Interviewer: The starting design is a 68-residue minibinder against a Rap1a immunity protein domain-containing protein from Gammaproteobacteria.

The target reads: MIKKIVIGVMALLPLTVNAGSTNAKIERILFLETGEVGLVYVYPEGGVNNPPECHGANRDYISFDASRPMAKEYISGLMAAMMADKKLTLRTEGDCIDQGVSDTLKYFSIHKN

The binder reads: HKKEDYIEILRQWYDIIDNAEEQKIGPKFWVNENGRIDILVEPLKQPIPKEVMKKRILEIIKEIKALN

A model of the two together, with the target as the first chain:
């Protein structure tokens, strides 16, 4: 009478969801300075989807440093999309890089419709 | 640097508003608690003509340039 029981242990690894994606029109854009850093806050209608743990409670915006590479192009594109009332996909880093309390804008696309 | 960045943002706005006769979003600015400028771009309660918005943007740029 021999029973061989092979119990496989499946390690439950935490899924790291680093990049976020928010599909919305822009509700408002805030240009501000905090400390010595110029920041842009992009407020999507309906708030930020899937913010990282570093993202502060009730911070309903995605941020980026106004002086980083491509910032001028991002500002121009975001303002144009807002003026044209376009829906965007806002992709985030899933990490609070440019401001330590908010998710960082990675890139975006402007929907034709 | 910050002053110049805000002026550049407003100049970009000025350049693109010719695309629509009726402006439905626009800037507000104020000097905050720390003596720094904040600019908020949000929907207007009532649309305004683009020529009125152009004048408003130039006035804001002038006011920012006049700050220390």
């Amino acid at each position: 009478m021999i029973k061989k029981i092979v119990i496989g242990v499946m390690a439950l690894l935490p899924l790291t969801v680093n990049a976020g994606s928010t599909n919305a029109k822009i509700e408002r854009i805030l240009f501000l300075e905090t400390g010595e850093v110029g920041l842009v806050y992009v407020y999507p209608e309906g708030g930020v989807n899937n913010p990282p743990e570093c993202h502060g409670a009730n911070r309903d915006y995605i941020s980026f440093d106004a002086s980083r590479p491509m910032a001028k192009e991002y500002i121009s594109g975001l303002m144009a999309a807002m003026m044209a009332d376009k829906k965007l996909t806002l992709r985030t880093e899933g990490d609070c890089i440019d401001q330590g309390v908010s998710d960082t804008l990675k890139y975006f696309s402007i929907h034709k419709n | 640097h910050k002053k110049e960045d805000y002026i550049e943002i407003l100049r970009q706005w000025y350049d693109i508003i010719d695309n629509a006769e009726e402006q439905k979003i626009g800037p507000k600015f104020w000097v905050n608690e720390n003596g720094r400028i904040d600019i908020l771009v949000e929907p207007l309660k009532q649309p305004i003509p683009k020529e009125v918005m152009k004048k408003r943007i130039l006035e804001i740029i002038k006011e920012i340039k006049a700050l220390n």

How does it sit?

Designer: Every structure and outcome here comes from computation, with no affinity measured. The binder's second strand runs along a target strand, its Ile39 and Val41 forming backbone hydrogen bonds with target Phe31 and Ile29, respectively. Its first helix lays Tyr6, Ile9, Trp13 and Ile16 across a hydrophobic surface that includes target Phe31, Met79 and Met83.

Interviewer: The side chain of binder Ile39 also rests on target Phe31. Would p.Ile39Val strengthen the grip?

Designer: No, the predicted grip weakens. Valine keeps both the hydrogen bond and the contact, but with one carbon fewer it probably covers the ring less well.

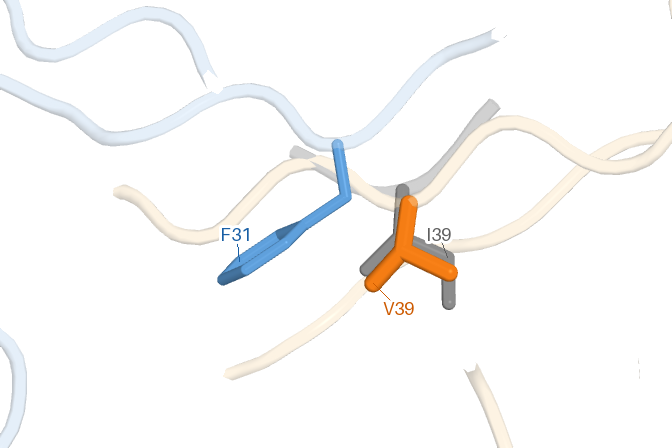
The p.Ile39Val swap beside target Phe31, with the old side chain gray, the new one orange and target residues blue. These views use one predicted model apiece and draw its polar contacts as dashes; only those that persist from model to model count as bonds in the text.

Interviewer: Binder Arg36, on the second strand, forms a salt bridge with target Glu33. True or false: p.Arg36Pro would outperform the baseline, our best design so far.

Designer: False, it is predicted to underperform by a wide margin, and no reliable pose emerges. Proline removes both the charge and the backbone NH, so it may cost the strand its shape as well as its salt bridge.

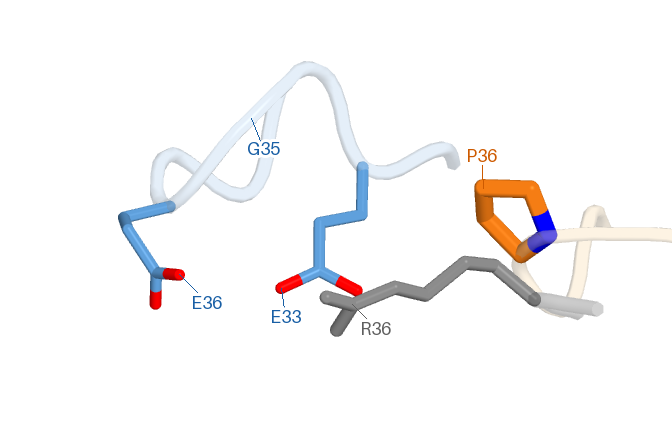
The p.Arg36Pro swap with target Glu33, Gly35 and Glu36.

Interviewer: In the first helix, binder Ile9 touches target Phe31, Ile75 and Met79. What consequence does p.Ile9Ser have?

Designer: Predicted binding becomes much weaker, and the binder cannot be placed with confidence. Small, polar serine presumably fails to fill the greasy space between the target's strand and helix.

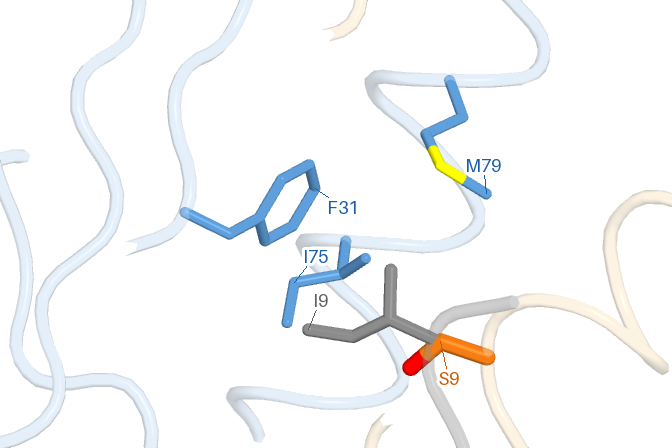
The p.Ile9Ser swap with target Phe31, Ile75 and Met79.

Interviewer: Binder Ile25, on the first strand, lies against target Met82 and Met83. Would p.Ile25Phe tighten the hold?

Designer: No, computed binding stays roughly where it was, so isoleucine remains. The ring meets both methionines, while binder Ile16 loses target Met79 and Ala80, and binder Val41 loses target Phe31. Those losses may offset any benefit from the larger side chain.

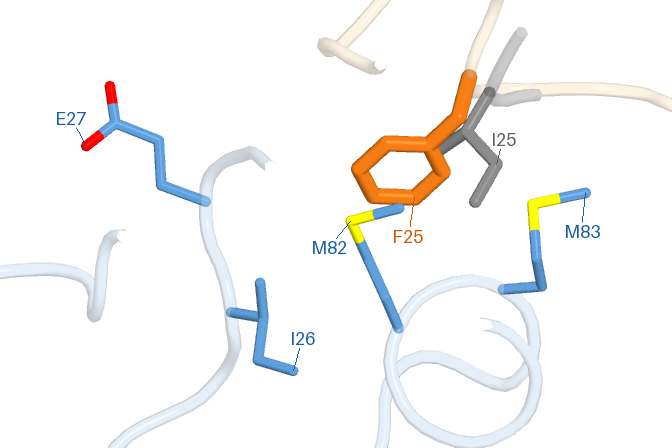
The p.Ile25Phe swap with target Ile26, Glu27, Met82 and Met83.

Interviewer: Binder Ile37, on the second strand, only grazes target Phe31 and Leu32. True or false: p.Ile37Thr would beat the baseline.

Designer: False, it is expected to bind less well, with no dependable pose. Such marginal contacts explain little, though isoleucine might support the binder's own fold.

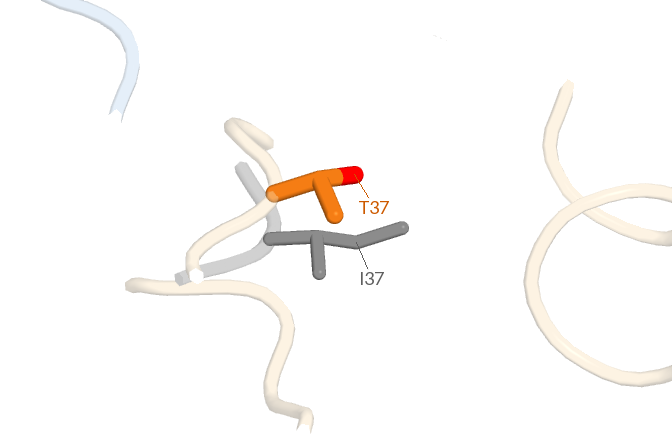
The p.Ile37Thr swap, with no target residue near enough to draw.

Interviewer: Binder His1, in the opening loop, has no consistent target contact. What does p.His1Met do to binding?

Designer: Modelled binding becomes stronger, and this candidate is the new baseline. Methionine settles against target Phe31 and Ala66 and makes a backbone hydrogen bond to target Glu33, although binder Ile16 loses target Met79. The flexible, nonpolar side chain probably anchors a loose end.

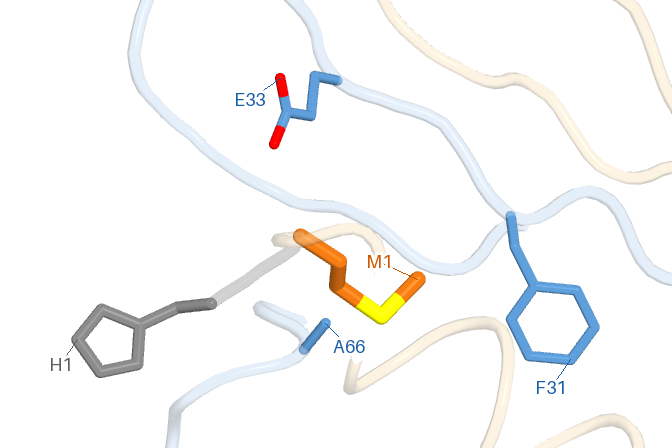
The p.His1Met swap with target Phe31, Glu33 and Ala66, the old binder overlaid on the new pose.

Interviewer: Binder Glu42, on the second strand, brushes target Glu27, Arg28 and Met82. Would p.Glu42Met strengthen the grip?

Designer: No, it weakens the predicted grip. Methionine only skims target Arg28 and Met82, so it may give up a loose attraction to the arginine for little packing in return.

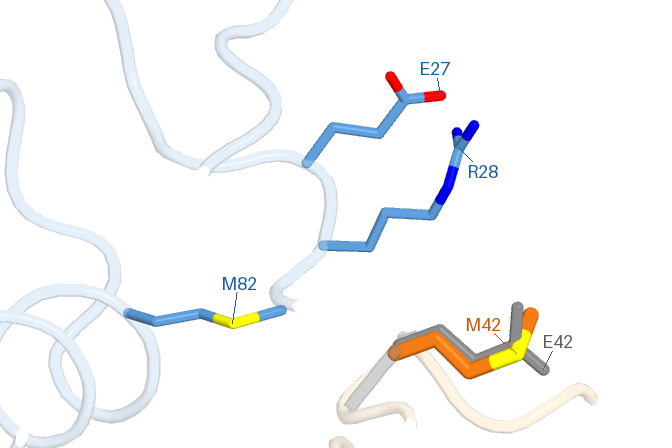
The p.Glu42Met swap with target Glu27, Arg28 and Met82.

Interviewer: Back to binder Ile39, which rests on target Phe31. True or false: p.Ile39Asp would outperform the baseline.

Designer: False, its computed binding is far weaker, and its placement is uncertain. Aspartate suits strands poorly, and burying its charge against an aromatic ring is likely costly.

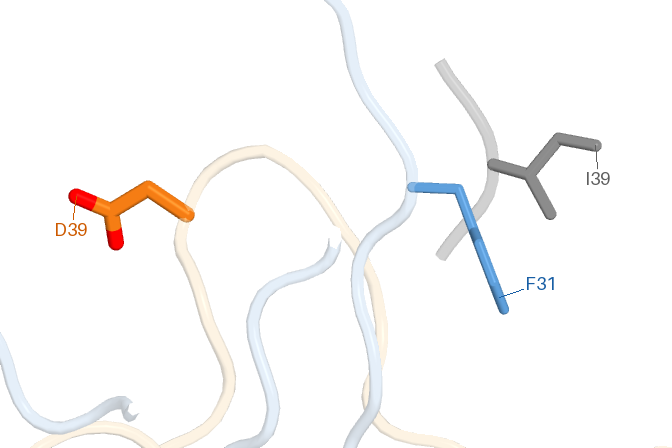
The p.Ile39Asp swap beside target Phe31, the candidate overlaid on the earlier design's pose.

Interviewer: Binder Ile17, in the first helix, leans on target Met83. What follows from p.Ile17Val?

Designer: Predicted binding becomes stronger, so Val17 joins Met1 in the baseline. Valine hardly reaches target Met83, but binder Ile16 regains target Met79. A smaller side chain here may let the helix seat better.

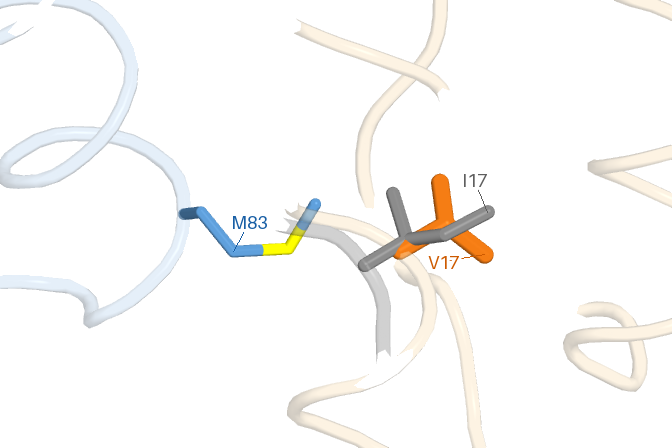
The p.Ile17Val swap beside target Met83.

Interviewer: Binder Gln23, in a loop, touches target Met83, while binder Val41 pairs with target Ile29 and contacts target Met82. Would p.Gln23Asp with p.Val41Glu improve the hold?

Designer: No, the modelled hold is much weaker, without a trustworthy pose. Both swaps put negative charge beside methionines, a plausible cause, but neither can be blamed individually.

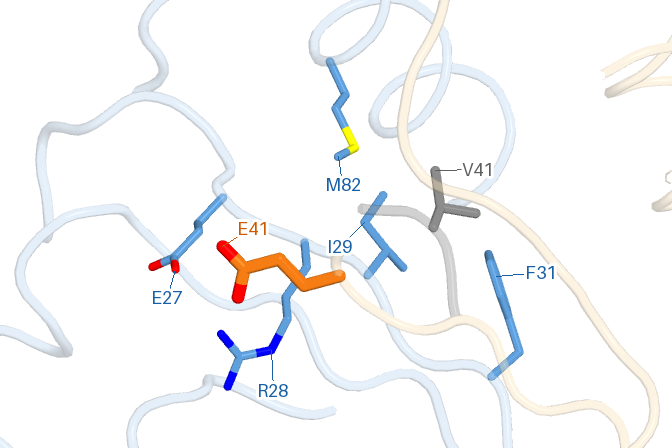
The p.Val41Glu swap with target Glu27, Arg28, Ile29, Phe31 and Met82.

Interviewer: Binder Arg36 has its salt bridge to target Glu33, and binder Glu42 lightly touches target Glu27, Arg28 and Met82. True or false: p.Arg36Pro with p.Glu42Gln would beat the baseline.

Designer: False, it is predicted to fall far short, with no clear placement. Proline alone does similar damage in the earlier candidate, so it could account for this, leaving glutamine's effect unknown.

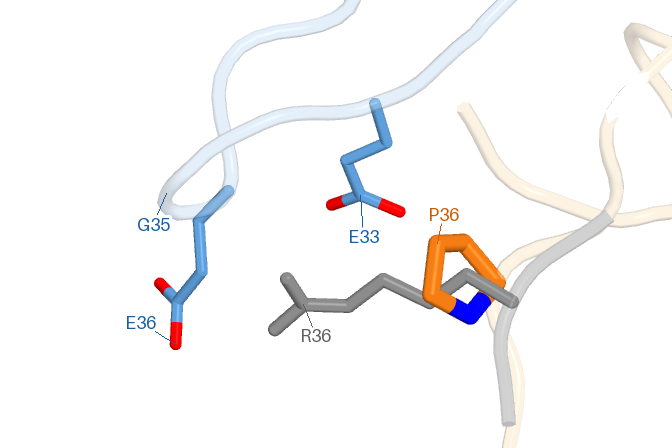
The p.Arg36Pro swap in this pair, with target Glu33, Gly35 and Glu36.

Interviewer: Binder Leu40, on the second strand, lies across target Arg28 and Leu30. What consequence does p.Leu40His have?

Designer: Computed binding becomes much weaker. Histidine keeps only target Leu30, and binder Trp30 loses its contact with that leucine, while binder Glu42 picks up target Arg28. A polar ring seems a poor substitute in this nonpolar cluster.

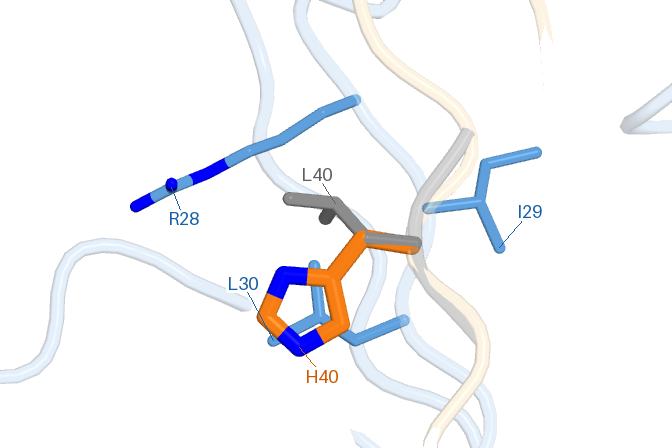
The p.Leu40His swap with target Arg28, Ile29 and Leu30.

Interviewer: Binder Val17 just brushes target Met83. Would p.Val17Leu strengthen the grip?

Designer: No, the expected grip weakens. Leucine also scarcely touches that methionine. Binder Ile25 gains target Met83, but binder Gln12 and Ile16 both lose target Met79, which fits the idea that bulk at position 17 unseats the helix.

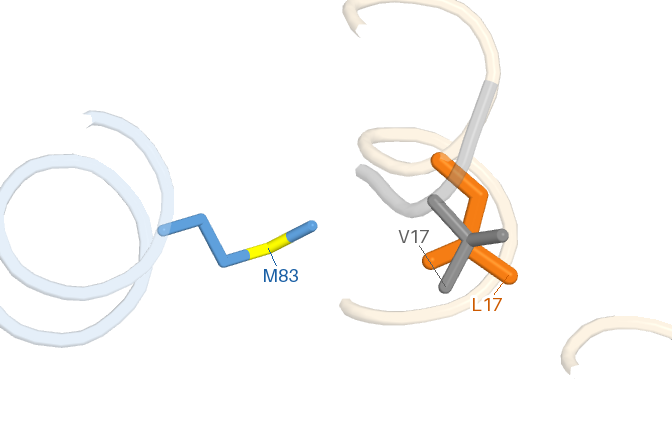
The p.Val17Leu swap beside target Met83.

Interviewer: Binder Tyr6, in the first helix, sits against target Phe31. True or false: p.Tyr6Phe would outperform the baseline.

Designer: False, it underperforms badly in the prediction. Phenylalanine still meets target Phe31, and binder Ile16 even gains target Ala80. The missing hydroxyl appears to matter, but the contacts don't show why.

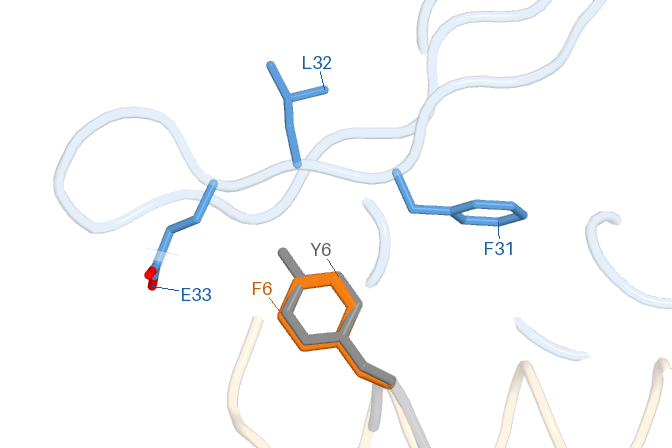
The p.Tyr6Phe swap with target Phe31, Leu32 and Glu33.

Interviewer: Further along that helix, binder Ile16 contacts target Met79 and Met83. What effect does p.Ile16Trp have?

Designer: Essentially none on predicted binding, so isoleucine stays. Tryptophan lies on target Met83 and Ala84. Binder Ile9, Asp38 and Val41 gain target Ile75, Leu32 and Ile29, respectively, while binder Ile9 and Gln12 lose target Met79. The gains and losses may cancel.

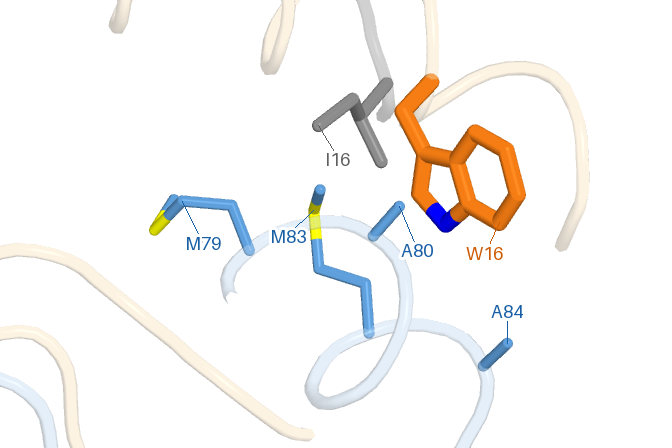
The p.Ile16Trp swap with target Met79, Ala80, Met83 and Ala84.

Interviewer: Binder Ile25 now rests on target Met82. Would p.Ile25Trp tighten the hold?

Designer: No, the computed hold weakens greatly. Tryptophan reaches target Met82, Met83 and Asp85, and binder Asp38 gains target Leu32, but binder Gln12 loses target Met79. Since phenylalanine is tolerated here, the larger double ring may exceed the available room.

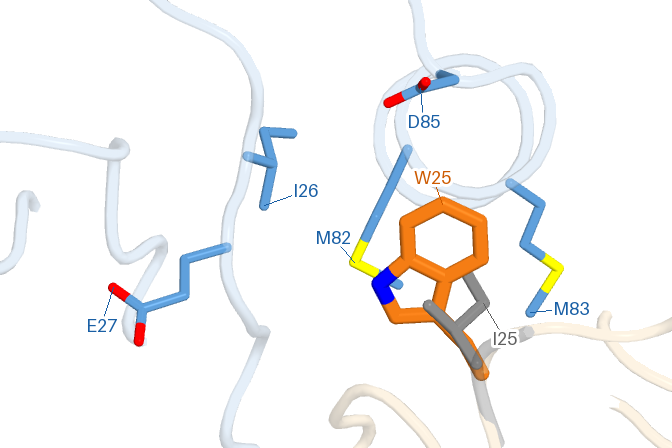
The p.Ile25Trp swap with target Ile26, Glu27, Met82, Met83 and Asp85.

Interviewer: Binder Ile39 still meets target Phe31 through both backbone and side chain. True or false: p.Ile39Leu would beat the baseline.

Designer: True, by a large predicted margin, and Leu39 is carried forward. It keeps the same contacts, while binder Gln12 loses a hydrogen bond to target Ser76, so the contacts don't explain the gain. Leucine branches farther from the backbone and may fit the ring better than isoleucine or valine.

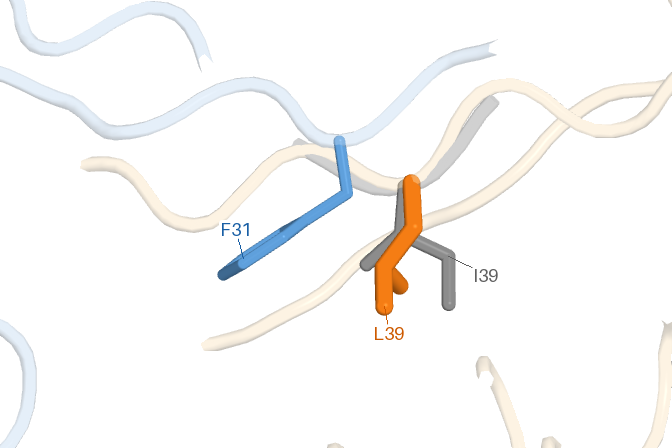
The p.Ile39Leu swap beside target Phe31.

Interviewer: On the same strand, binder Asp38 skims target Leu30, Phe31 and Leu32, and binder Val41 pairs with target Ile29 and touches target Met82. What do p.Asp38Phe and p.Val41Leu do together?

Designer: Modelled binding becomes stronger, and both enter the baseline. Phenylalanine covers target Leu32, while leucine keeps the backbone bond and contacts target Phe31, Met79 and Met82. Binder Gln12 regains its bond to target Ser76 and binder Glu42 gains target Arg28, though binder Trp30 loses target Leu30. Broader hydrophobic coverage probably helps, but the credit cannot be divided.

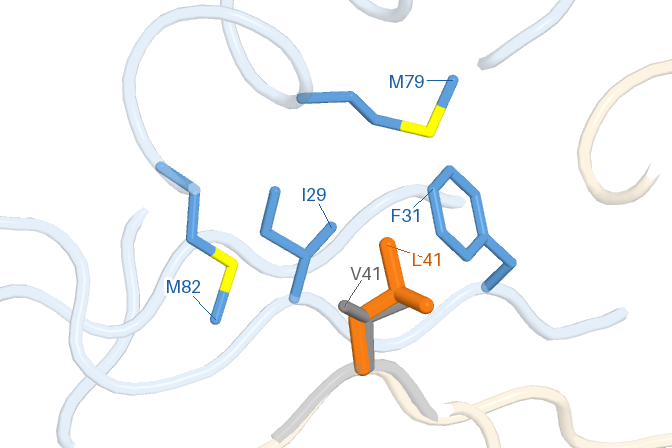
The p.Val41Leu swap with target Ile29, Phe31, Met79 and Met82.

Interviewer: Binder Tyr6 rests on target Phe31, and binder Arg36 now only grazes target Glu33, Thr34 and Gly35. Would p.Tyr6Arg with p.Arg36His strengthen the grip?

Designer: No, the predicted grip weakens. The new arginine just brushes target Glu33, the histidine contacts target Thr34, and binder Met1 loses target Phe31. Binder Asp5 gains a salt bridge with target Lys72, and binder Ile9 and Ala20 gain target Ile75 and Met83, respectively. Uncovering target Phe31 may outweigh these additions, though neither swap is isolated.

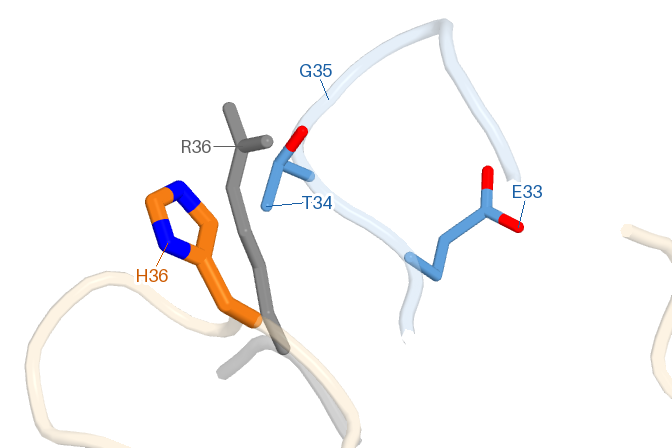
The p.Arg36His swap with target Glu33, Thr34 and Gly35.

Interviewer: Which design comes out best overall?

Designer: The one carrying p.His1Met, p.Ile17Val, p.Asp38Phe, p.Ile39Leu and p.Val41Leu. It is predicted to bind far better than the start, with a confidently modelled interface.

Its sequence is: MKKEDYIEILRQWYDIVDNAEEQKIGPKFWVNENGRIFLLLEPLKQPIPKEVMKKRILEIIKEIKALN

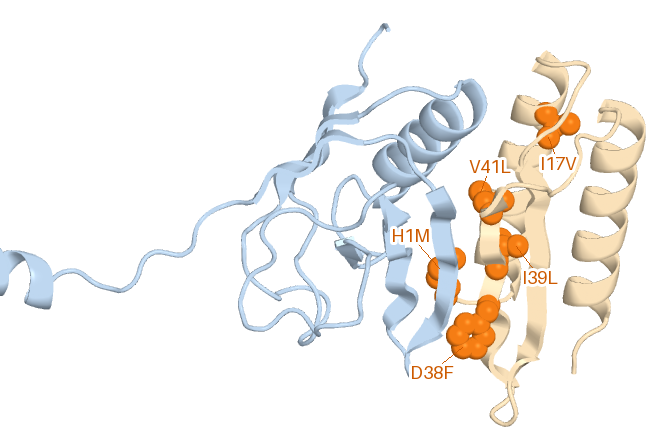
The whole final complex, with the target pale blue, the binder pale orange and side chains that differ from the start as orange spheres.

Interviewer: So what does this target want from a binder?

Designer: The predictions favor a paired strand and a helix that together cover target Phe31, Met79, Met82 and Met83. On the binder's strand, they favor leucine at 39 and 40, with Phe38 and Leu41 supported as a pair, and Ile37 and Glu42 retained. In the binder's helix and opening loop, they favor methionine at 1, tyrosine at 6, hydrophobic isoleucine at 9 and the smaller valine at 17, with Gln12 and Trp13 lying against target Met79. Binder position 16 accepts isoleucine or tryptophan, and 25 accepts isoleucine or phenylalanine.

In the binder, they disfavor proline at 36, polar or charged replacements at 9, 37, 39 and 40, the acidic pair at 23 and 41, phenylalanine at 6, and excess bulk at 17 or 25. Even among nonpolar side chains, the predicted preference depends closely on size and shape.